# Fitting a Nanobody to a Greasy Patch Ringed with Charge

The target is an HTH marR-type domain-containing protein from Myxococcota. The binder is a nanobody, a small single-domain antibody fragment.

Target sequence: MSSRPDAAESLGPALAFLERLWALNHALEQLSGQMAKRLGVTAQQRLIIRCVGKFPGVPAGQLASLLHLDPGTISASLARLEAKGLIERKRDQKDQRRTWLGLTDAGRALDCSTPGTVECAVEALLAGTHVSDIEATARVLSSLRAHLEQQLEP
Starting binder sequence: QVKLQESGGGLVQPGESLTLSCAVSVRGFLLKTMGWYRQAPGKQREMVASISFQGNTKYLDSVKGRFTVSRDNTKNTVKLQMNSLKPEDTAIYYCNAVAYSLSTKYDYWGQGTQVTVSS

Numbering is sequential along each chain shown, not an antibody scheme. All structures and outcomes here are computed; nothing has been measured at the bench.

The site poses a mixed chemical problem. Target Phe55, Val58, Leu66 and Leu67 offer greasy surface, while Lys54, Gln62, Ser65, Arg145 and Glu149 bring polarity and charge. A binder must cover the first group without mishandling the second. In the starting model, binder Leu30, Phe53, Tyr100 and Leu102 cover greasy surface, Arg27 forms a salt bridge with target Glu149, and Gln54 hydrogen-bonds to the backbone of target Pro56.

## Round 1: Gly28→Arg + Leu30→Ile + Gly55→Glu

What happens when two charged side chains and a reshaped greasy one enter together?

Prediction: a loss in binding, so the working design stays as it was. Arg28 gains contact with target His68 and a salt bridge with Glu149, but sits near like-charged Arg145. Ile30 keeps Leu30's greasy contacts. Glu55 pairs with target Arg98 yet lies near Asp92, also negative; that repulsion may contribute, though the substitutions are not separated.

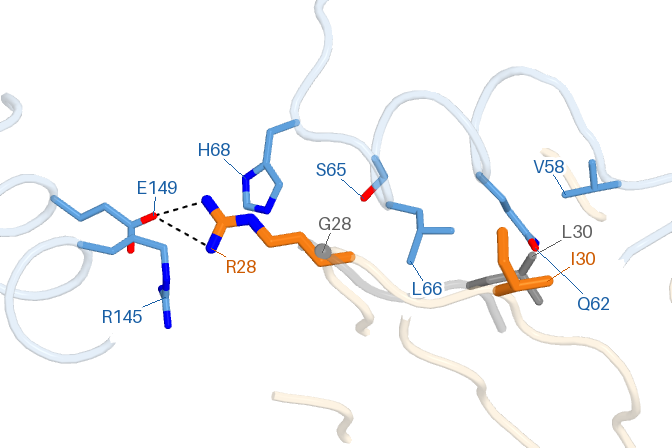
Close-up of Leu30→Ile and Gly28→Arg by target Ser65, Leu66, His68, Arg145 and Glu149, with the old side chains gray, the new ones orange and the target blue. Dashes in these pictures mark polar contacts in a single prediction; the description keeps to bonds found in a majority of the models.

## Round 2: Lys32→Glu + Ser52→Thr + Tyr100→Trp + Tyr106→Glu

Can a larger aromatic at position 100, alongside three other substitutions, change the outcome?

Prediction: a gain in binding, and this becomes the working design. Tyr100 rests against target Phe55; Trp100 covers Phe55 and Lys54. The other three positions have no steady target contact before or after, and framework Asn76 loses its hydrogen bond to target Gln62. Trp's larger aromatic surface is a plausible contributor, but the four substitutions arrive together.

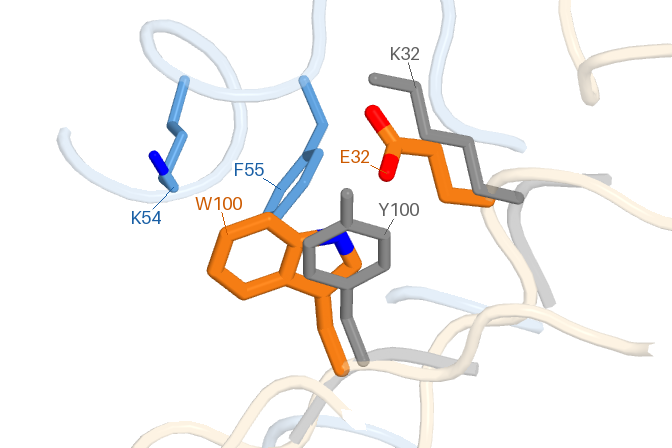
Close-up of Tyr100→Trp and Lys32→Glu beside target Lys54 and Phe55.

## Round 3: Leu31→Phe + Trp100→Tyr + Ser101→Gly + Leu102→Phe

How does the working design respond to two new Phe side chains, a Tyr and a Gly?

Prediction: strongly deleterious to binding; the working design is unchanged. The model no longer places the binder with confidence, so new contacts cannot be read. Before, Leu31's backbone bonds to target Gln62, Trp100 covers Lys54 and Phe55, Ser101 lightly touches Leu66, and Leu102 covers Leu66 and Leu67. Tyr's smaller surface may cost something, but Tyr100 was workable in the starting design, so it is not a full explanation.

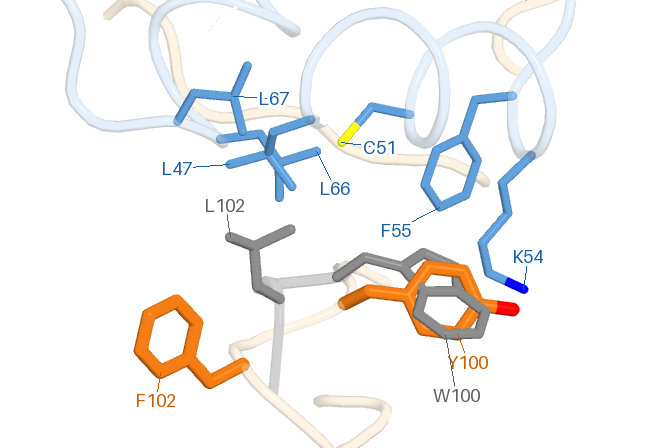
Trp100→Tyr and Leu102→Phe, laid onto the earlier design's pose, near target Lys54, Phe55, Leu66 and Leu67.

## Round 4: Leu30→Ser + Phe53→Trp + Gln54→Lys + Leu102→Arg

What if polar or charged side chains enter at three positions while position 53 takes a larger aromatic?

Prediction: a large loss in binding, and the working design stands. Leu30 had covered target Phe55, Val58 and Leu66; Phe53 had covered Phe55, Gly57, Val58 and Pro59; Leu102 had met Leu66 and Leu67. The modelled placement is now uncertain. Putting Ser and Arg where greasy side chains met greasy surface is a likely problem, though Trp53 and Lys54 may share the blame.

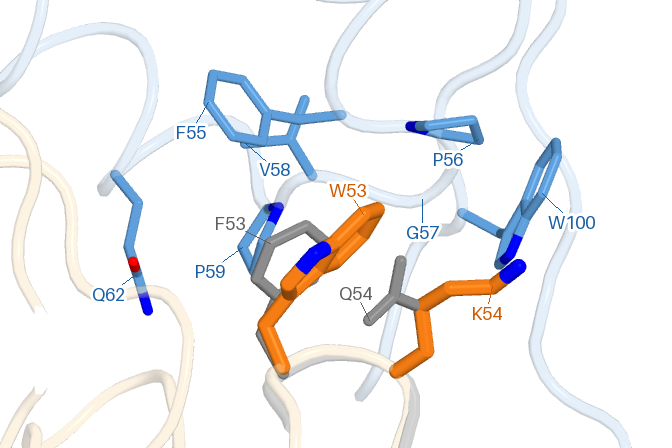
Phe53→Trp and Gln54→Lys, laid onto the earlier design's pose, around target Phe55, Pro56, Val58 and Pro59.

## Round 5: Phe29→Ile + Leu30→Glu + Phe53→Asn + Ser101→Leu

Does this site accept polar side chains at 30 and 53 if greasy ones sit at 29 and 101?

Prediction: far worse binding, with nothing carried forward. Leu30 and Phe53 give up their roles against target Phe55 and Val58, and the binder's position becomes unreliable in the model. Charged Glu and polar Asn probably suit that greasy surface poorly. The separate effects of Ile29 and Leu101 remain unknown.

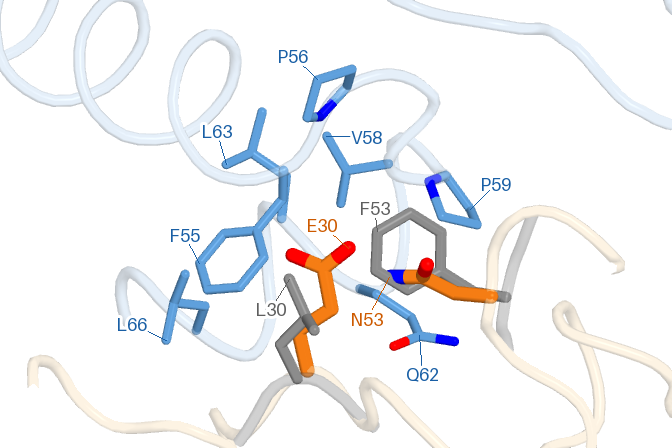
Leu30→Glu and Phe53→Asn, laid onto the earlier design's pose, near target Phe55, Val58, Pro59 and Leu66.

## Round 6: Gly28→Arg + Leu30→Ile + Gln54→Gly

Arg28 and Ile30 return, now with Gly54 and on a different background. Does the combination fare differently?

Prediction: beneficial to binding, and all three substitutions enter the working design. Arg28 keeps a backbone hydrogen bond to target Ser65 and adds contact with His68, despite nearby Arg145. Ile30 still covers Phe55, Val58 and Leu66. Gly54 gives up Gln54's bond to the Pro56 backbone. Elsewhere, Glu32 now forms a salt bridge with target Lys54, and Asn73's backbone bonds to Gln62, while the backbone bonds of Phe29 and Leu31 disappear. The new opposite-charge pair may help offset the losses; no single substitution can claim the gain.

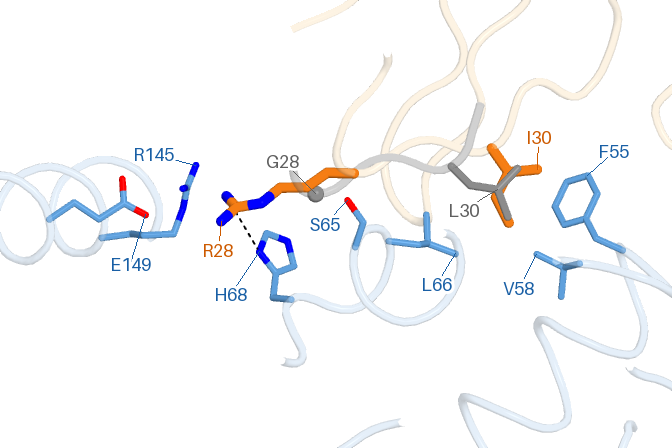
Close-up of Gly28→Arg and Leu30→Ile near target Phe55, Val58, Leu66, His68 and Arg145.

## Round 7: Ile30→Leu + Ser101→Lys + Leu102→Ile

How much do two swaps between Leu and Ile, plus a new Lys, matter?

Prediction: a large loss in binding; the working design does not move. Ile30 had covered target Phe55, Val58 and Leu66, Ser101 had brushed Leu66, and Leu102 had met Leu47. No dependable pose remains. Lys101's charge near greasy Leu66 is one possible cause, but the contacts cannot separate it from the other changes.

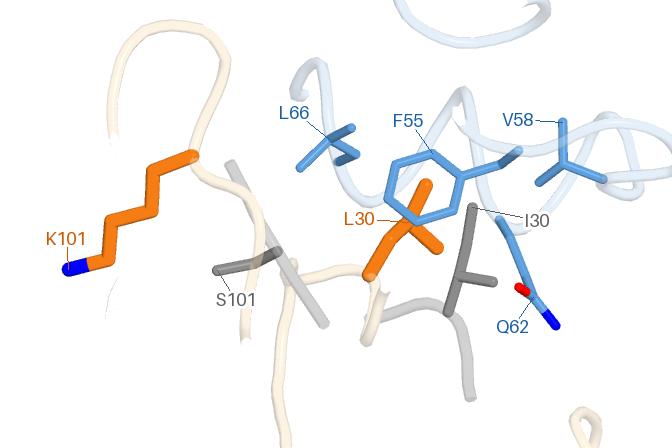
Close-up of Ile30→Leu and Ser101→Lys near target Phe55, Val58, Gln62 and Leu66.

## Round 8: Arg28→Ile + Trp100→Asp + Ser101→Glu

What follows when position 28 loses its charge and positions 100 and 101 become acidic?

Prediction: strongly deleterious, so the working design is kept. Trp100 had covered target Lys54, Phe55 and Leu66, and Arg28 had touched Ser65 and His68. The model loses its confident placement. Small, charged Asp is unlikely to replace Trp's broad greasy contact, even with Lys54 nearby.

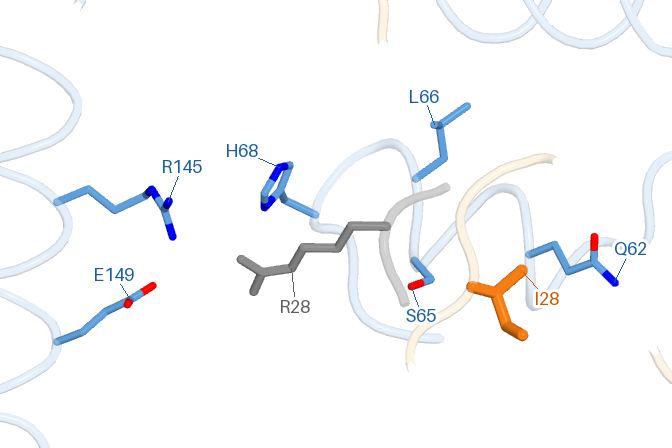
Arg28→Ile, laid onto the earlier design's pose, near target Ser65, His68, Arg145 and Glu149.

## Round 9: Arg28→Lys + Phe53→Tyr + Ser101→Leu + Leu102→Tyr

Are close relatives at 28 and 53 tolerated when 101 and 102 also change?

Prediction: much weaker binding, and the working design remains. Lys28 retains the positive charge and Tyr53 the aromatic ring, yet the pose is no longer trustworthy. Phe53 had covered target Phe55, Gly57 and Val58, where Tyr's added polarity may be unwelcome. The contacts do not show which substitution matters most.

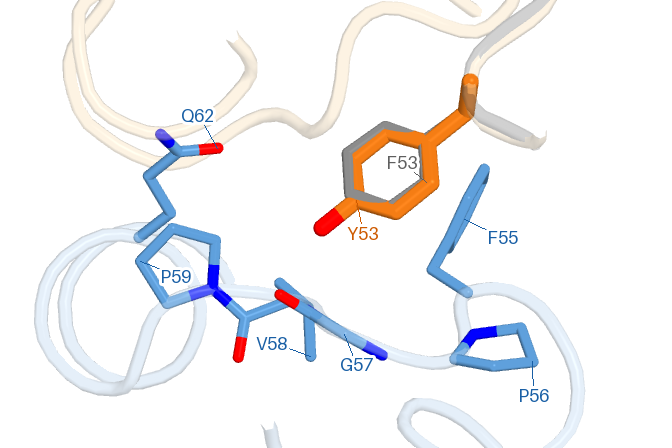
Phe53→Tyr, laid onto the earlier design's pose, near target Phe55, Gly57, Val58 and Pro59.

## Round 10: Arg28→Gly + Ile30→Leu + Asn56→Ser + Trp100→Tyr

Three positions revert to their starting residues and Asn56 becomes Ser. How does binding respond?

Prediction: a severe loss; the working design holds. Gly28 lacks the side chain that met target His68, and Tyr100 is smaller than the Trp covering Lys54, Phe55 and Leu66. Those reductions may matter, although the same residues were workable in the starting design. Asn56 had no steady contact.

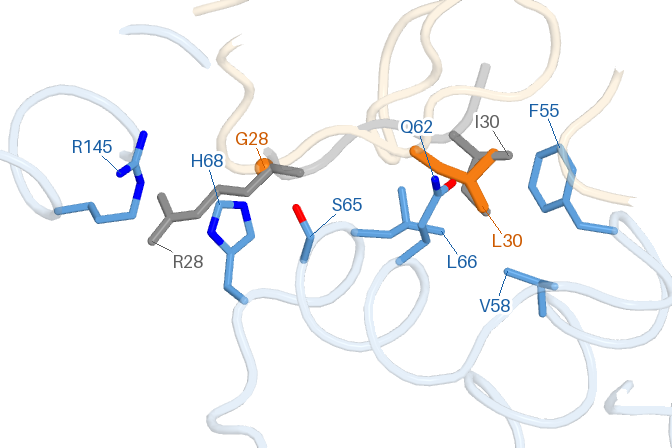
Close-up of Arg28→Gly and Ile30→Leu near target Phe55, Val58, Leu66 and His68.

## Round 11: Arg28→Leu + Ile30→Val + Glu32→Asp

Can shorter side chains at 30 and 32 work beside an uncharged residue at 28?

Prediction: binding drops sharply, and no substitution is kept. Glu32 had paired with target Lys54 and touched Phe55. Asp has the same charge but is shorter, so it may hold that pair less well. With the modelled pose uncertain, the effects of Leu28 and Val30 cannot be separated.

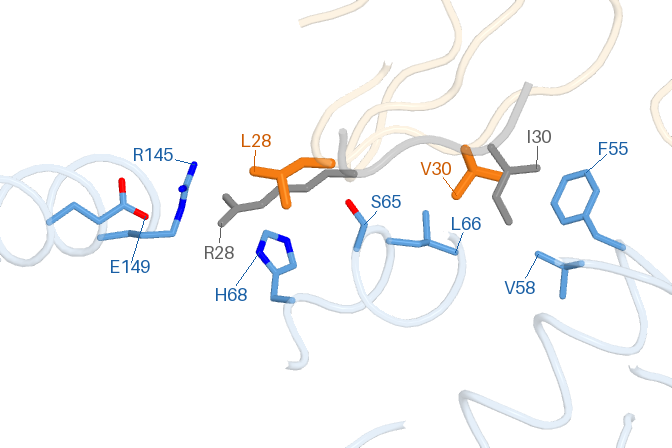
Arg28→Leu and Ile30→Val, laid onto the earlier design's pose, near target Val58, Leu66, His68 and Arg145.

## Round 12: Arg27→Asn + Glu32→Asp + Ser101→Glu

What if Asp32 is tried again, this time with Asn27 and Glu101?

Prediction: a large loss in binding, leaving the working design in place. Arg27 now makes only slight contact with target Ser65, so its contacts offer little explanation. Asp32's shorter reach toward Lys54 is again a candidate, as is Glu101's charge beside greasy Leu66.

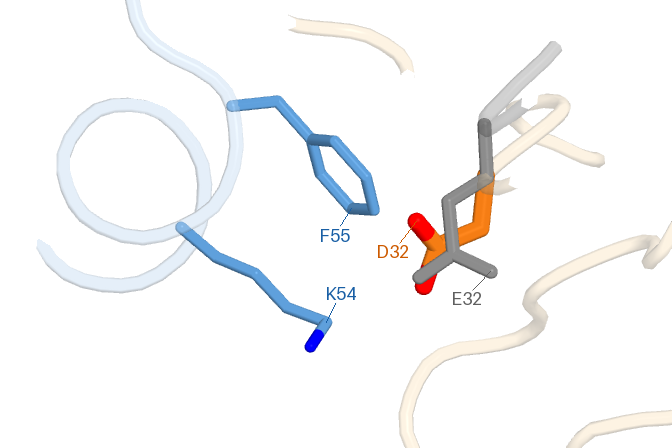
Close-up of Glu32→Asp beside target Lys54 and Phe55.

## Round 13: Arg28→Gly + Ile30→Leu + Thr57→Ala + Trp100→Glu

Could an acidic residue at 100 succeed with Gly28, Leu30 and Ala57?

Prediction: highly deleterious, with the working design unaltered. Glu100 could in principle attract target Lys54, but it lacks the aromatic surface Trp100 laid over Phe55 and Leu66. That deficit probably contributes. Thr57 had no steady contact, and the model gives no reliable replacement interface.

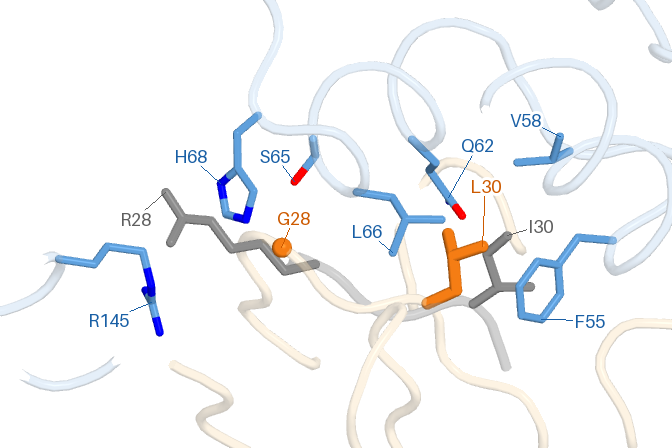
Close-up of Ile30→Leu and Arg28→Gly near target Phe55, Val58, Ser65 and His68.

## Round 14: Arg28→Gly + Ile30→Leu + Glu32→Pro + Trp100→Tyr

What does Pro32 do alongside starting residues at 28, 30 and 100?

Prediction: a steep fall in binding; the working design carries on. Uncharged Pro cannot make Glu32's salt bridge with target Lys54, a likely cost. The other three substitutions also alter contacts, so the loss cannot be assigned to Pro alone.

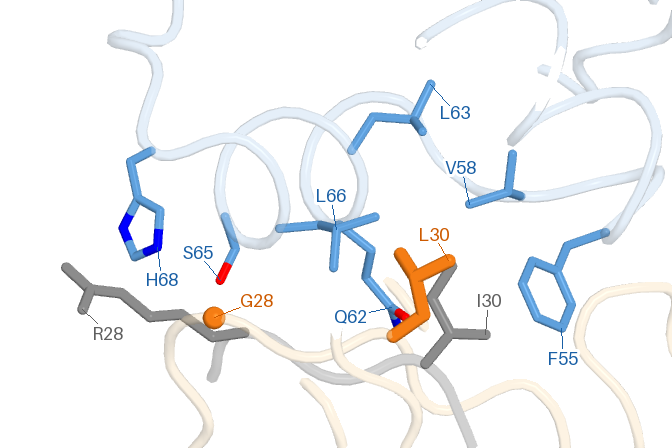
Close-up of Ile30→Leu and Arg28→Gly near target Phe55, Val58, Leu66 and His68.

## Round 15: Arg28→Ser + Phe53→Leu + Ser101→Asn

Can smaller residues at 28 and 53 serve, with Asn at 101?

Prediction: a large loss, and the working design is retained. Leu53 is greasy but lacks the aromatic ring Phe53 set against target Phe55, Gly57 and Val58. Short, uncharged Ser28 may also miss Arg28's contact with His68. The binder's placement is again unclear.

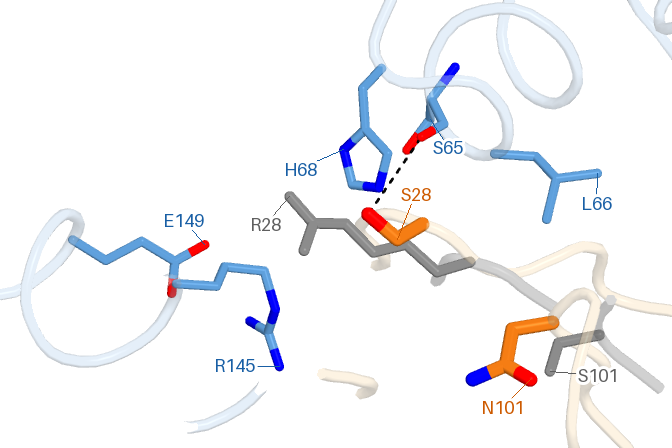
Close-up of Arg28→Ser and Ser101→Asn near target Ser65, Leu66, His68 and Arg145.

## The Overall Best

The best design is the one formed in round 6. It carries Gly28→Arg + Leu30→Ile + Lys32→Glu + Ser52→Thr + Gln54→Gly + Tyr100→Trp + Tyr106→Glu. It is predicted to be a large gain over the start, with moderate confidence in its modelled interface.

Final binder sequence: QVKLQESGGGLVQPGESLTLSCAVSVRRFILETMGWYRQAPGKQREMVASITFGGNTKYLDSVKGRFTVSRDNTKNTVKLQMNSLKPEDTAIYYCNAVAWSLSTKEDYWGQGTQVTVSS

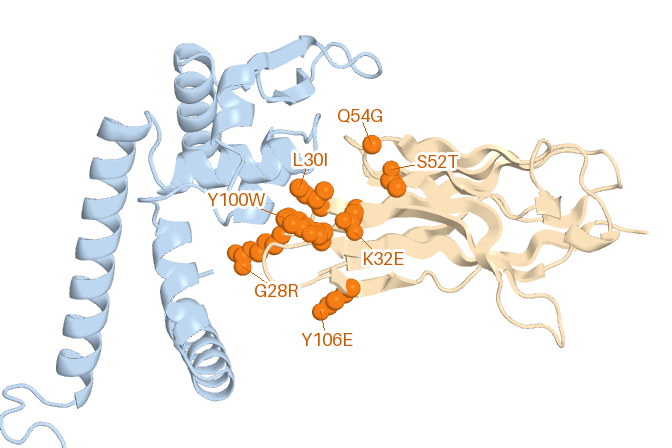
The whole final complex, with the target pale blue, the binder pale orange and side chains that differ from the start shown as orange spheres.

## What This Target Wants from a Binder

The predictions favor a greasy core. Position 30 calls for a greasy side chain: Ile is in the best design, Leu worked earlier, and Ser and Glu appear only in losing sets. Position 53 favors Phe over the Trp, Asn, Tyr and Leu tried. At 100, Trp is favored for broad aromatic cover of target Phe55, Leu66 and Lys54; Tyr served the start but not later combinations. Leu is the best-supported choice at 102.

Around that core, the predictions favor matched charge. Glu32 suits target Lys54, while Asp and Pro fall in losing sets. Arg28 suits the Ser65 and His68 edge in the best design, even near Arg145, but also appeared in a losing set with Glu55.

They advise against acidic residues at 100, charged or polar residues at 30, and casual changes to Ser101, where every replacement tried accompanied a loss. Most substitutions came in groups, so these are preferences to test singly, not settled rules.